Scientist: The target is a bacterial molybdenum carrier, with the sequence: MMTKKKRSSSLTIISGGQTGVDRGALDAALELDFPCGGWCPSGRIDEDGIIPAHYPLKELPQGGYKARTIQNLNDADGTLVVYFGDLEGGTELTVFHCMKQQRPYRLINGWEIAPERAVELALDFVQRHRLQSLNVAGPRASRRPEAEAYAYTVVRGLLERLI

The starting nanobody, numbered sequentially rather than by an antibody scheme, is: QGQLVESGGGLVQPGGSLRLSCADAGDISNIVKMAWYRQAPGKERELVAVIYSDGKIFYADFVKGRFTISRDNAKSTLYLQMNSLKPEDTAMYYCARGYYNGDYYSLNYWGQGTRVTVSA

This is the structural model for those sequences.
């Protein structure tokens, strides 16, 4: 028996399930019941051990953080990159691959841009490129403790505008 | 596929209590969360409470302290204990489940709902 499904502009949120930005993005999507998923590393690992079971992620048959990062950016129509100060590590790698493969991406420096403004930038990005899926990338919590809350606020604000 | 049947609604005075039930007769494999939503006349459907497959629970800000979500796995039944009811809680209450199909999560099923009326 089926009654009524919520009508909204649909956007699928993709991340790798790591602590920090990845986790904030997935939490926002799950709470607002937007479609979400993505690839996680073989072994379903994050920096704290095993990614909590309720995150809806597909495990790579083999491959680690780099492999799943590349797979996720390739599976999405565009990538939102949240960073803090300088691009480095896996976040820099994400940007490099987006550029090399000519995939749309948008950079948000969380130390320079307040979350409310970041929501506007993300919405513009989604609308200009008519995205149906958005990969969200950025640092892990151990590297940037503020990253999870920032990404959560930005992605939640973005999704609320699409309801 | 899969059927959710809500019950336990009714008319109650302000300050009263109700216990909503949601029987899930369908296949529960790949469940990510189960949740209660409500919709008052002229308003959008809103989340009330959710319980995830790993036991994590969240409540909407308006609900904390008054409502309790729980699940009886043996009976395949989701509950919402509603205490200290207010007129603004008047709404149709729906249960829903979200599942993961191997590629993505989606919220994809609702019951017919059960009506809660809190008379002023």
């Amino acid at each position: 028996m089926m009654t009524k499904k919520k009508r909204s502009s649909s956007l699928t949120i993709i991340s790798g399930g790591q602590t920090g930005v990845d986790r904030g993005a997935l939490d926002a999507a799950l709470e607002l019941d937007f479609p979400c998923g993505g690839w996680c590393p073989s072994g379903r690992i994050d920096e704290d051990g095993i990614i909590p079971a309720h995150y809806p992620l597909k495990e790579l048959p083999q491959g680690g953080y780099k492999a799943r990062t590349i797979q996720n950016l390739n599976d999405a129509d565009g990538t939102l990159v949240v960073y803090f100060g300088d691009l480095e590590g896996g976040t820099e790698l994400t940007v490099f691959h987006c550029m090399k493969q000519q995939r749309p991406y948008r950079l948000i420096n969380g130390w320079e841009i307040a979350p409310e403004r970041a929501v506007e930038l993300a919405l513009d990005f989604v609308q200009r490129h008519r995205l149906q899926s958005l990969n969200v990338a950025g640092p892990r919590a151990s590297r940037r403790p503020e990253a999870e809350a920032y990404a959560y606020t930005v992605v939640r604000g973005l999704l609320e505008r699409l309801i | 596929q899969g059927q959710l049947v809500e019950s336990g609604g009714g008319l109650v005075q302000p300050g009263g209590s109700l216990r909503l039930s949601c029987a899930d007769a369908g296949d529960i494999s790949n469940i990510v969360k189960m949740a209660w939503y409500r919709q008052a006349p002229g308003k959008e459907r809103e989340l009330v409470a959710v319980i995830y497959s790993d036991g994590k629970i969240f409540y909407a800000d308006f609900v904390k302290g008054r409502f309790t979500i729980s699940r009886d796995n043996a009976k395949s039944t989701l509950y919402l204990q509603m205490n200290s009811l207010k007129p603004e809680d008047t709404a149709m209450y729906y249960c829903a489940r979200g599942y993961y199909n191997g590629d993505y999560y989606s919220l994809n099923y609702w019951g017919q709902g059960t009506r809660v009326t809190v008379s002023a």

Colleague: All structures and outcomes here are computed predictions, with no experimental check behind them.

Scientist: Binder Y100, in CDR3, rests against target P56 and L57 and hydrogen-bonds to the backbone of target K58. Does Y100→F strengthen binding?

Colleague: Yes, it is predicted to. Phenylalanine loses the hydrogen bond but keeps its ring against P56 and L57, while binder D54 gains a hydrogen bond to the backbone of target H54. This target loop seems to need the nonpolar ring more than the hydroxyl. The candidate becomes the parent for further substitutions.

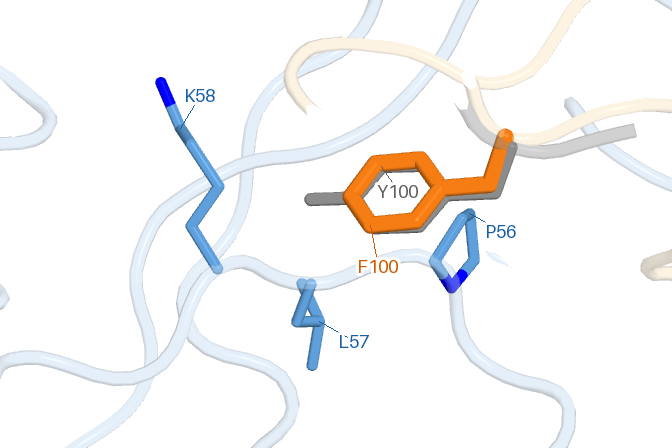
Y100→F beside target P56, L57 and K58, with the old side chain gray, the new one orange and target residues blue. Only one of the repeated predictions is pictured each time, with dashes for its possible hydrogen bonds; the text counts only contacts that most of the models share.

Scientist: Binder G102, also in CDR3, only grazes target K58. If the binder carried G102→E, would binding get stronger?

Colleague: No, it is expected to weaken sharply, and the candidate has no reliable placement on the target. A glutamate near a lysine looks attractive, but glycine allows backbone shapes that other residues resist. The loop may need that freedom, or may lack room for a side chain.

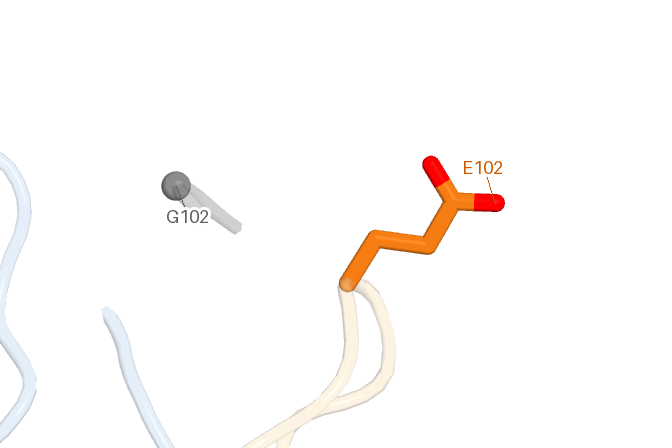
G102→E overlaid on the parent's pose, with no target residue near enough to be drawn.

Scientist: Binder L107, in CDR3, leans on target D33. Should L107→V go into the affinity-maturation round?

Colleague: It's optional, as predicted binding seems unaffected. Valine still lies against D33, so leucine's extra length apparently adds little, and neither side chain can hydrogen-bond to the carboxylate. The parent keeps L107.

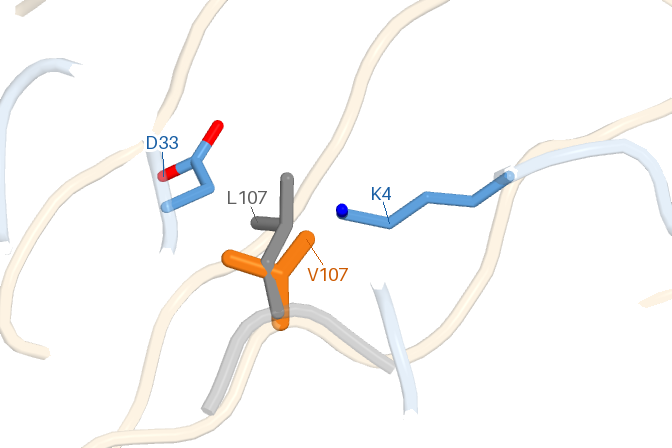
L107→V with target K4 and D33.

Scientist: Binder Y105, in CDR3, contacts target L30, D33, C36 and P56. It also hydrogen-bonds to D33, and its backbone pairs with that of C36. Is Y105→I an upgrade or a downgrade?

Colleague: A large predicted downgrade, leaving no trustworthy pose. Isoleucine is hydrophobic, but it is shorter, branches near the backbone and has no hydroxyl. It probably cannot span the target's helix and loop residues as tyrosine does.

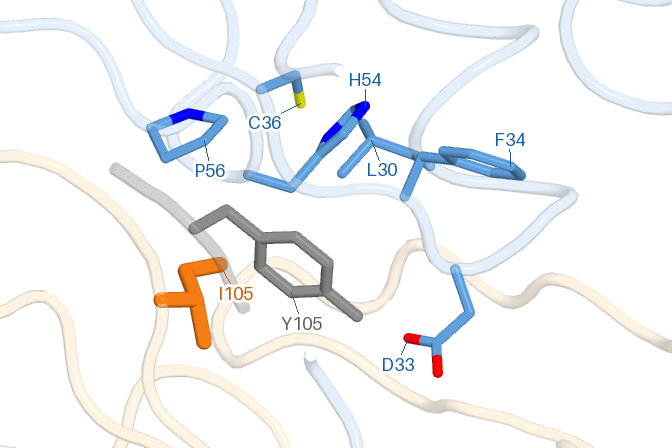
Y105→I with target L30, D33, F34, C36, H54 and P56.

Scientist: Back to binder F100, lying against target P56 and L57. Is F100→M bad news for binding?

Colleague: Yes, modelled binding suffers badly, and the way this candidate docks is uncertain. Methionine is nonpolar but flexible, so a likely explanation is that the proline and leucine are better matched by a flat, rigid ring. F100 stays.

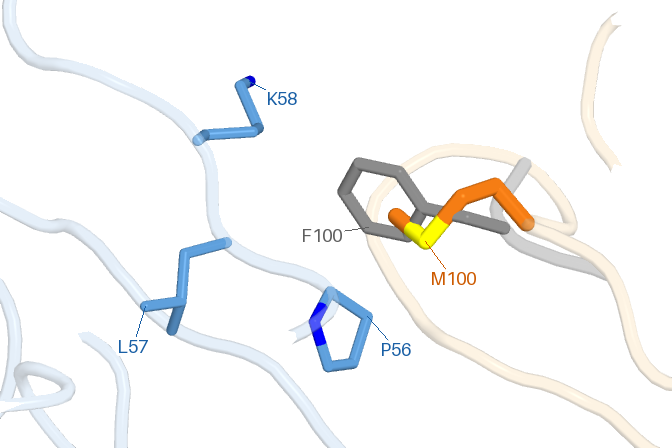
F100→M with target P56, L57 and K58.

Scientist: Binder D54, in CDR2, sits against target H54 and hydrogen-bonds to both its side chain and its backbone. Could D54→H cost the binder some grip?

Colleague: Yes, the predicted grip loosens greatly, with no dependable complex to inspect. Aspartate offers two acceptor oxygens on a short side chain. A bulkier, mostly neutral imidazole probably cannot reproduce that arrangement against the target's histidine.

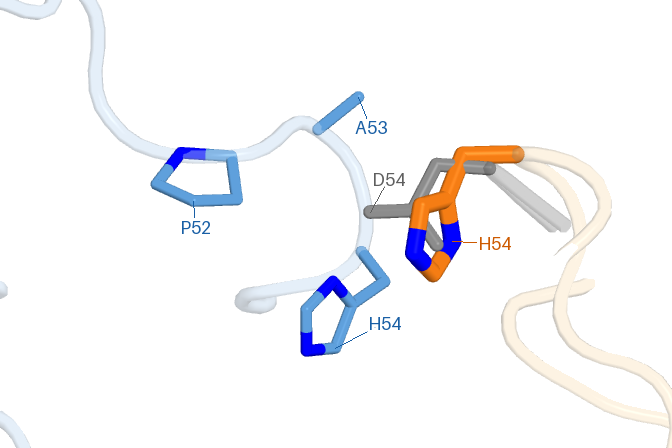
Binder D54→H with target P52, A53 and H54.

Scientist: Take the same aspartate, with its two hydrogen bonds to target H54. Does D54→I strengthen binding?

Colleague: No, computed binding gets far weaker, again without a credible pose. Isoleucine could in principle lie against a histidine ring, but its side chain forms no hydrogen bonds. Both replacements suggest that this position needs a compact polar group, and the parent retains D54.

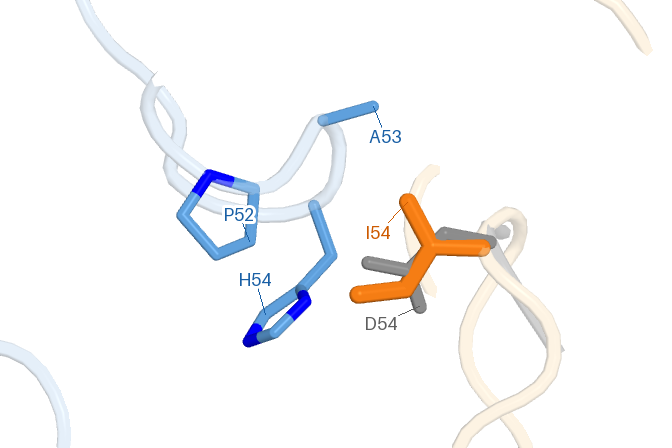
Binder D54→I overlaid on the parent's pose, near target P52, A53 and H54.

Scientist: Binder N108, in CDR3, has no consistent contact with the target. With N108→Y, would binding get stronger?

Colleague: No, it is predicted to fall steeply, and the binder cannot be placed with confidence. The contacts don't explain this. Asparagine may help shape CDR3, or the large ring may crowd its surroundings.

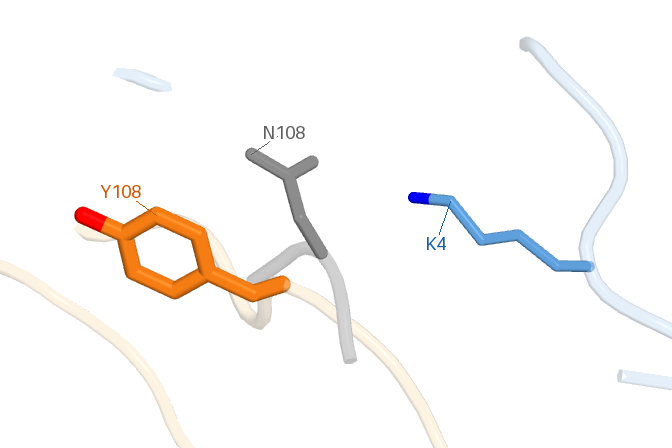
N108→Y overlaid on the parent's pose, near target K4.

Scientist: Binder Y105 reaches across target L30, C36 and P56 while hydrogen-bonding to target D33. Should Y105→S go into the maturation round?

Colleague: No, it seems to undermine predicted binding severely, and no convincing pose emerges. Serine has a hydroxyl, but holds it much closer to the backbone. It probably loses both the reach to D33 and the broad surface of the ring.

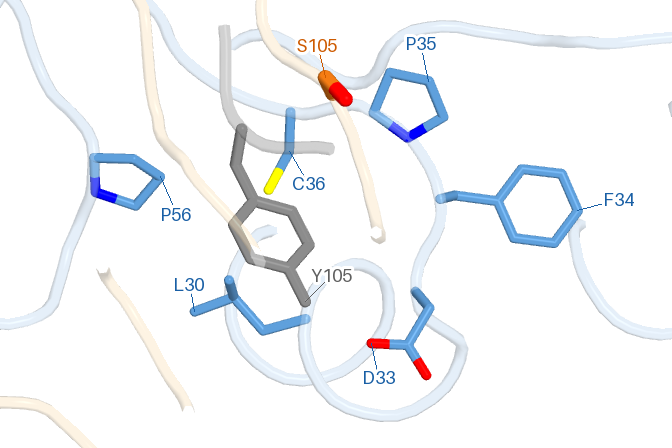
Y105→S overlaid on the parent's pose, with target L30, D33, F34, P35, C36 and P56.

Scientist: What about Y105→F, which keeps the ring that meets those residues and removes only the hydroxyl? Upgrade or downgrade?

Colleague: A major downgrade in the predictions, with the docking left unresolved. Because only the hydroxyl differs, this comparison is especially informative. It suggests that the hydrogen bond to target D33 helps anchor the ring, and that aromatic bulk alone is insufficient.

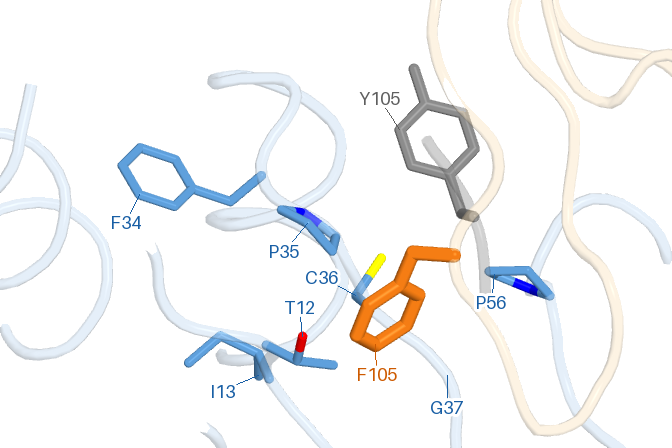
Y105→F overlaid on the parent's pose, with target residues including T12, F34, P35, C36 and P56.

Scientist: And Y105→L, at that same spot among target L30, D33, C36 and P56? Frankly, is it bad news?

Colleague: Yes, expected binding drops a long way, and there is no reliable pose. Leucine branches farther from the backbone than isoleucine, yet does not rescue the position. All four replacements fit the idea that ring and hydroxyl are needed together, so Y105 stays.

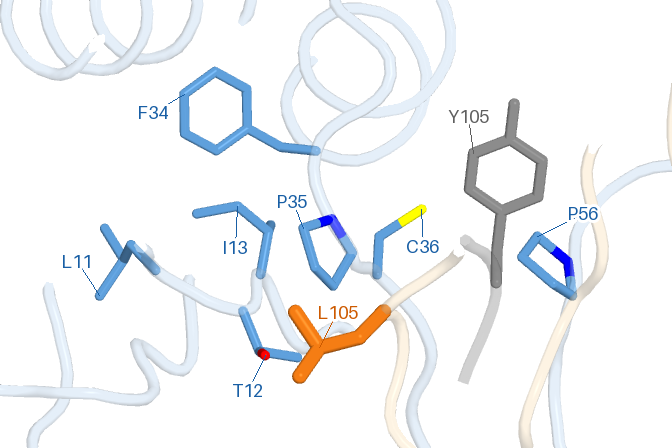
Y105→L overlaid on the parent's pose, with target residues including T12, I13, F34, C36 and P56.

Scientist: Binder F58, in CDR2, makes no lasting contact with the target. Could F58→K cost the binder some of its hold?

Colleague: No, the modelled hold tightens. The new lysine forms a salt bridge with E31 on a target helix, and elsewhere binder Y109 comes to rest on target M2. The gain plausibly comes from putting a long, positive side chain within reach of an acidic surface. This candidate becomes the parent, carrying F100 and K58.

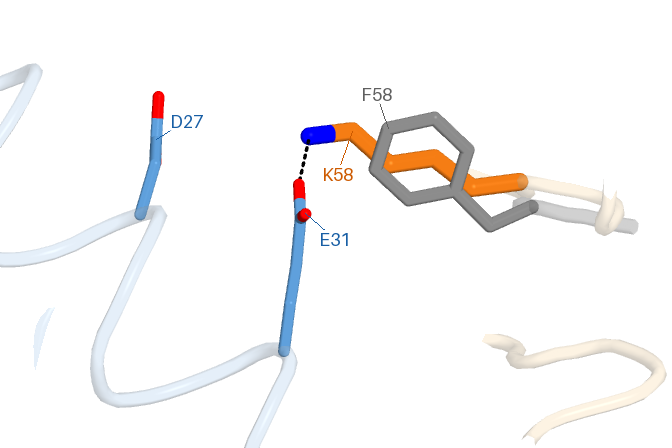
Binder F58→K with target D27 and E31.

Scientist: Binder Y52, in CDR2, touches target L30 and H54. Does Y52→T strengthen binding?

Colleague: No, predicted binding gets much weaker, and the candidate finds no well-defined position on the target. Tyrosine spans a helix residue and a loop residue here, and threonine is probably too short to cover both. The parent keeps Y52.

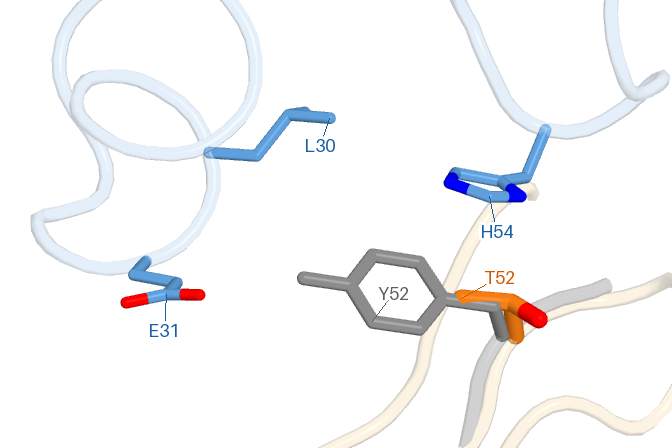
Y52→T overlaid on the parent's pose, with target L30, E31 and H54.

Scientist: Binder K56, also in CDR2, just brushes target H54. If the binder carried K56→L, would binding get stronger?

Colleague: Yes, it is expected to. Leucine likewise makes only glancing contact with H54, so the contacts don't account for the gain. Removing a flexible positive charge near the histidine might help, but that is conjecture. L56 joins the parent.

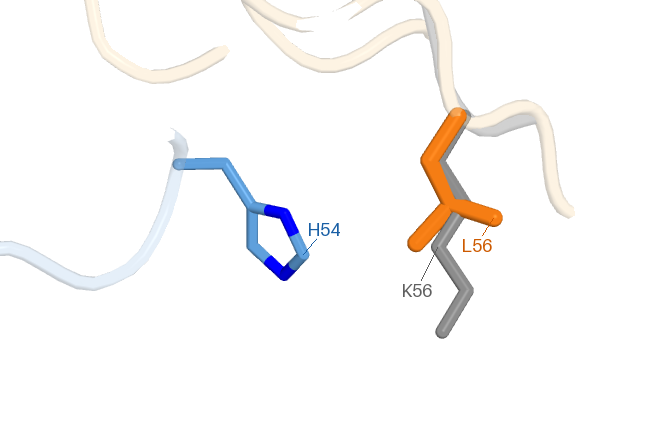
Binder K56→L with target H54.

Scientist: Binder L107 still leans on target D33. Should L107→N go into the maturation round?

Colleague: Yes, it seems to boost predicted binding. Asparagine stays against D33 and adds a hydrogen bond to it. Binder Y37 trades its own hydrogen bond with D33 for one to the backbone of target E31, binder L47 settles against E31, and binder Y52 regains contact with target L30. An amide donor probably suits the carboxylate better than leucine or valine does, though the surrounding shifts may contribute. N107 is carried forward.

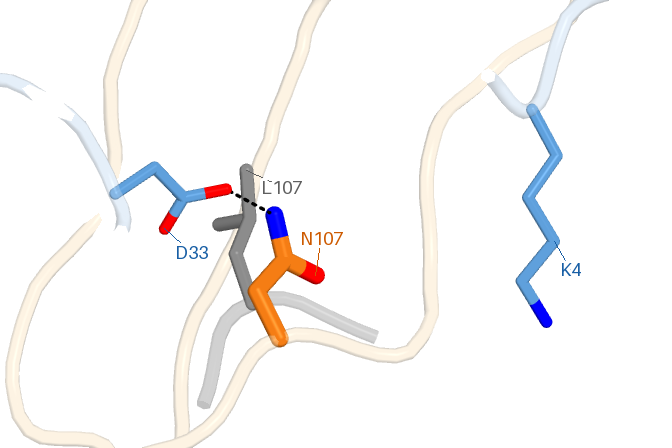
L107→N with target K4 and D33.

Scientist: In this parent, binder F100 lies along target P56, L57 and K58. Is F100→S an upgrade or a downgrade?

Colleague: A predicted downgrade. Serine keeps no stable contact with the target. Binder N107 also loses its hydrogen bond to target D33, while binder N108 moves against that aspartate. Together with the methionine result, this suggests that an aromatic ring covers the target loop and helps position CDR3. F100 remains.

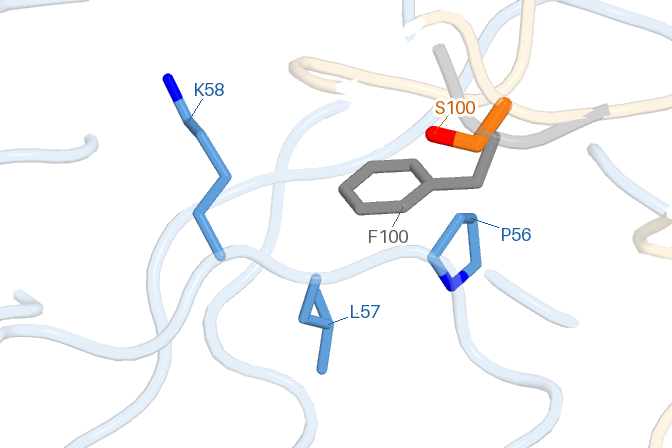
F100→S with target P56, L57 and K58.

Scientist: Which candidate comes out best overall?

Colleague: The one combining Y100→F, F58→K, K56→L and L107→N. It is predicted to bind far better than the start, and its interface is modelled with confidence. Its sequence is: QGQLVESGGGLVQPGGSLRLSCADAGDISNIVKMAWYRQAPGKERELVAVIYSDGLIKYADFVKGRFTISRDNAKSTLYLQMNSLKPEDTAMYYCARGYFNGDYYSNNYWGQGTRVTVSA

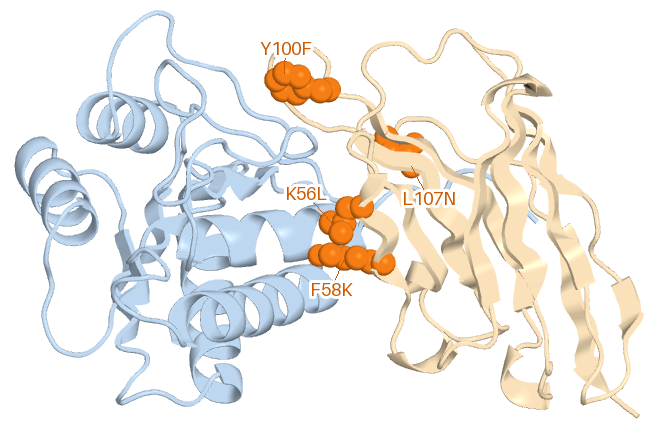
The final complex, with the target pale blue, the binder pale orange and the side chains that differ from the start as orange spheres.

Scientist: So what does this target want from a binder?

Colleague: The predictions favor aromatic rings over the target's loops and neighboring helix. Binder position 105 calls for tyrosine, with its ring among target L30, F34, C36 and P56 and its hydroxyl available to target D33. Position 100 prefers phenylalanine along target P56 to K58, and binder Y52 bridges target L30 and H54. Binder Y104 also covers target T12, I14 and C36, though no substitution tests it.

Around those rings, they favor matched polar partners: aspartate at binder 54 for target H54, asparagine at 107 for target D33, and lysine at 58, which pairs with both target D27 and E31 in the final model. Two untested salt bridges persist, from binder K33 to target D33 and from binder D103 to target K58. Leucine is preferred to lysine at binder 56, for unclear reasons.

The predictions argue against removing the binder's rings at 52, 100 or 105, dropping the Y105 hydroxyl, or replacing D54 with histidine or isoleucine. They also disfavor G102→E and N108→Y, so a CDR3 residue with little target contact is not necessarily free to change.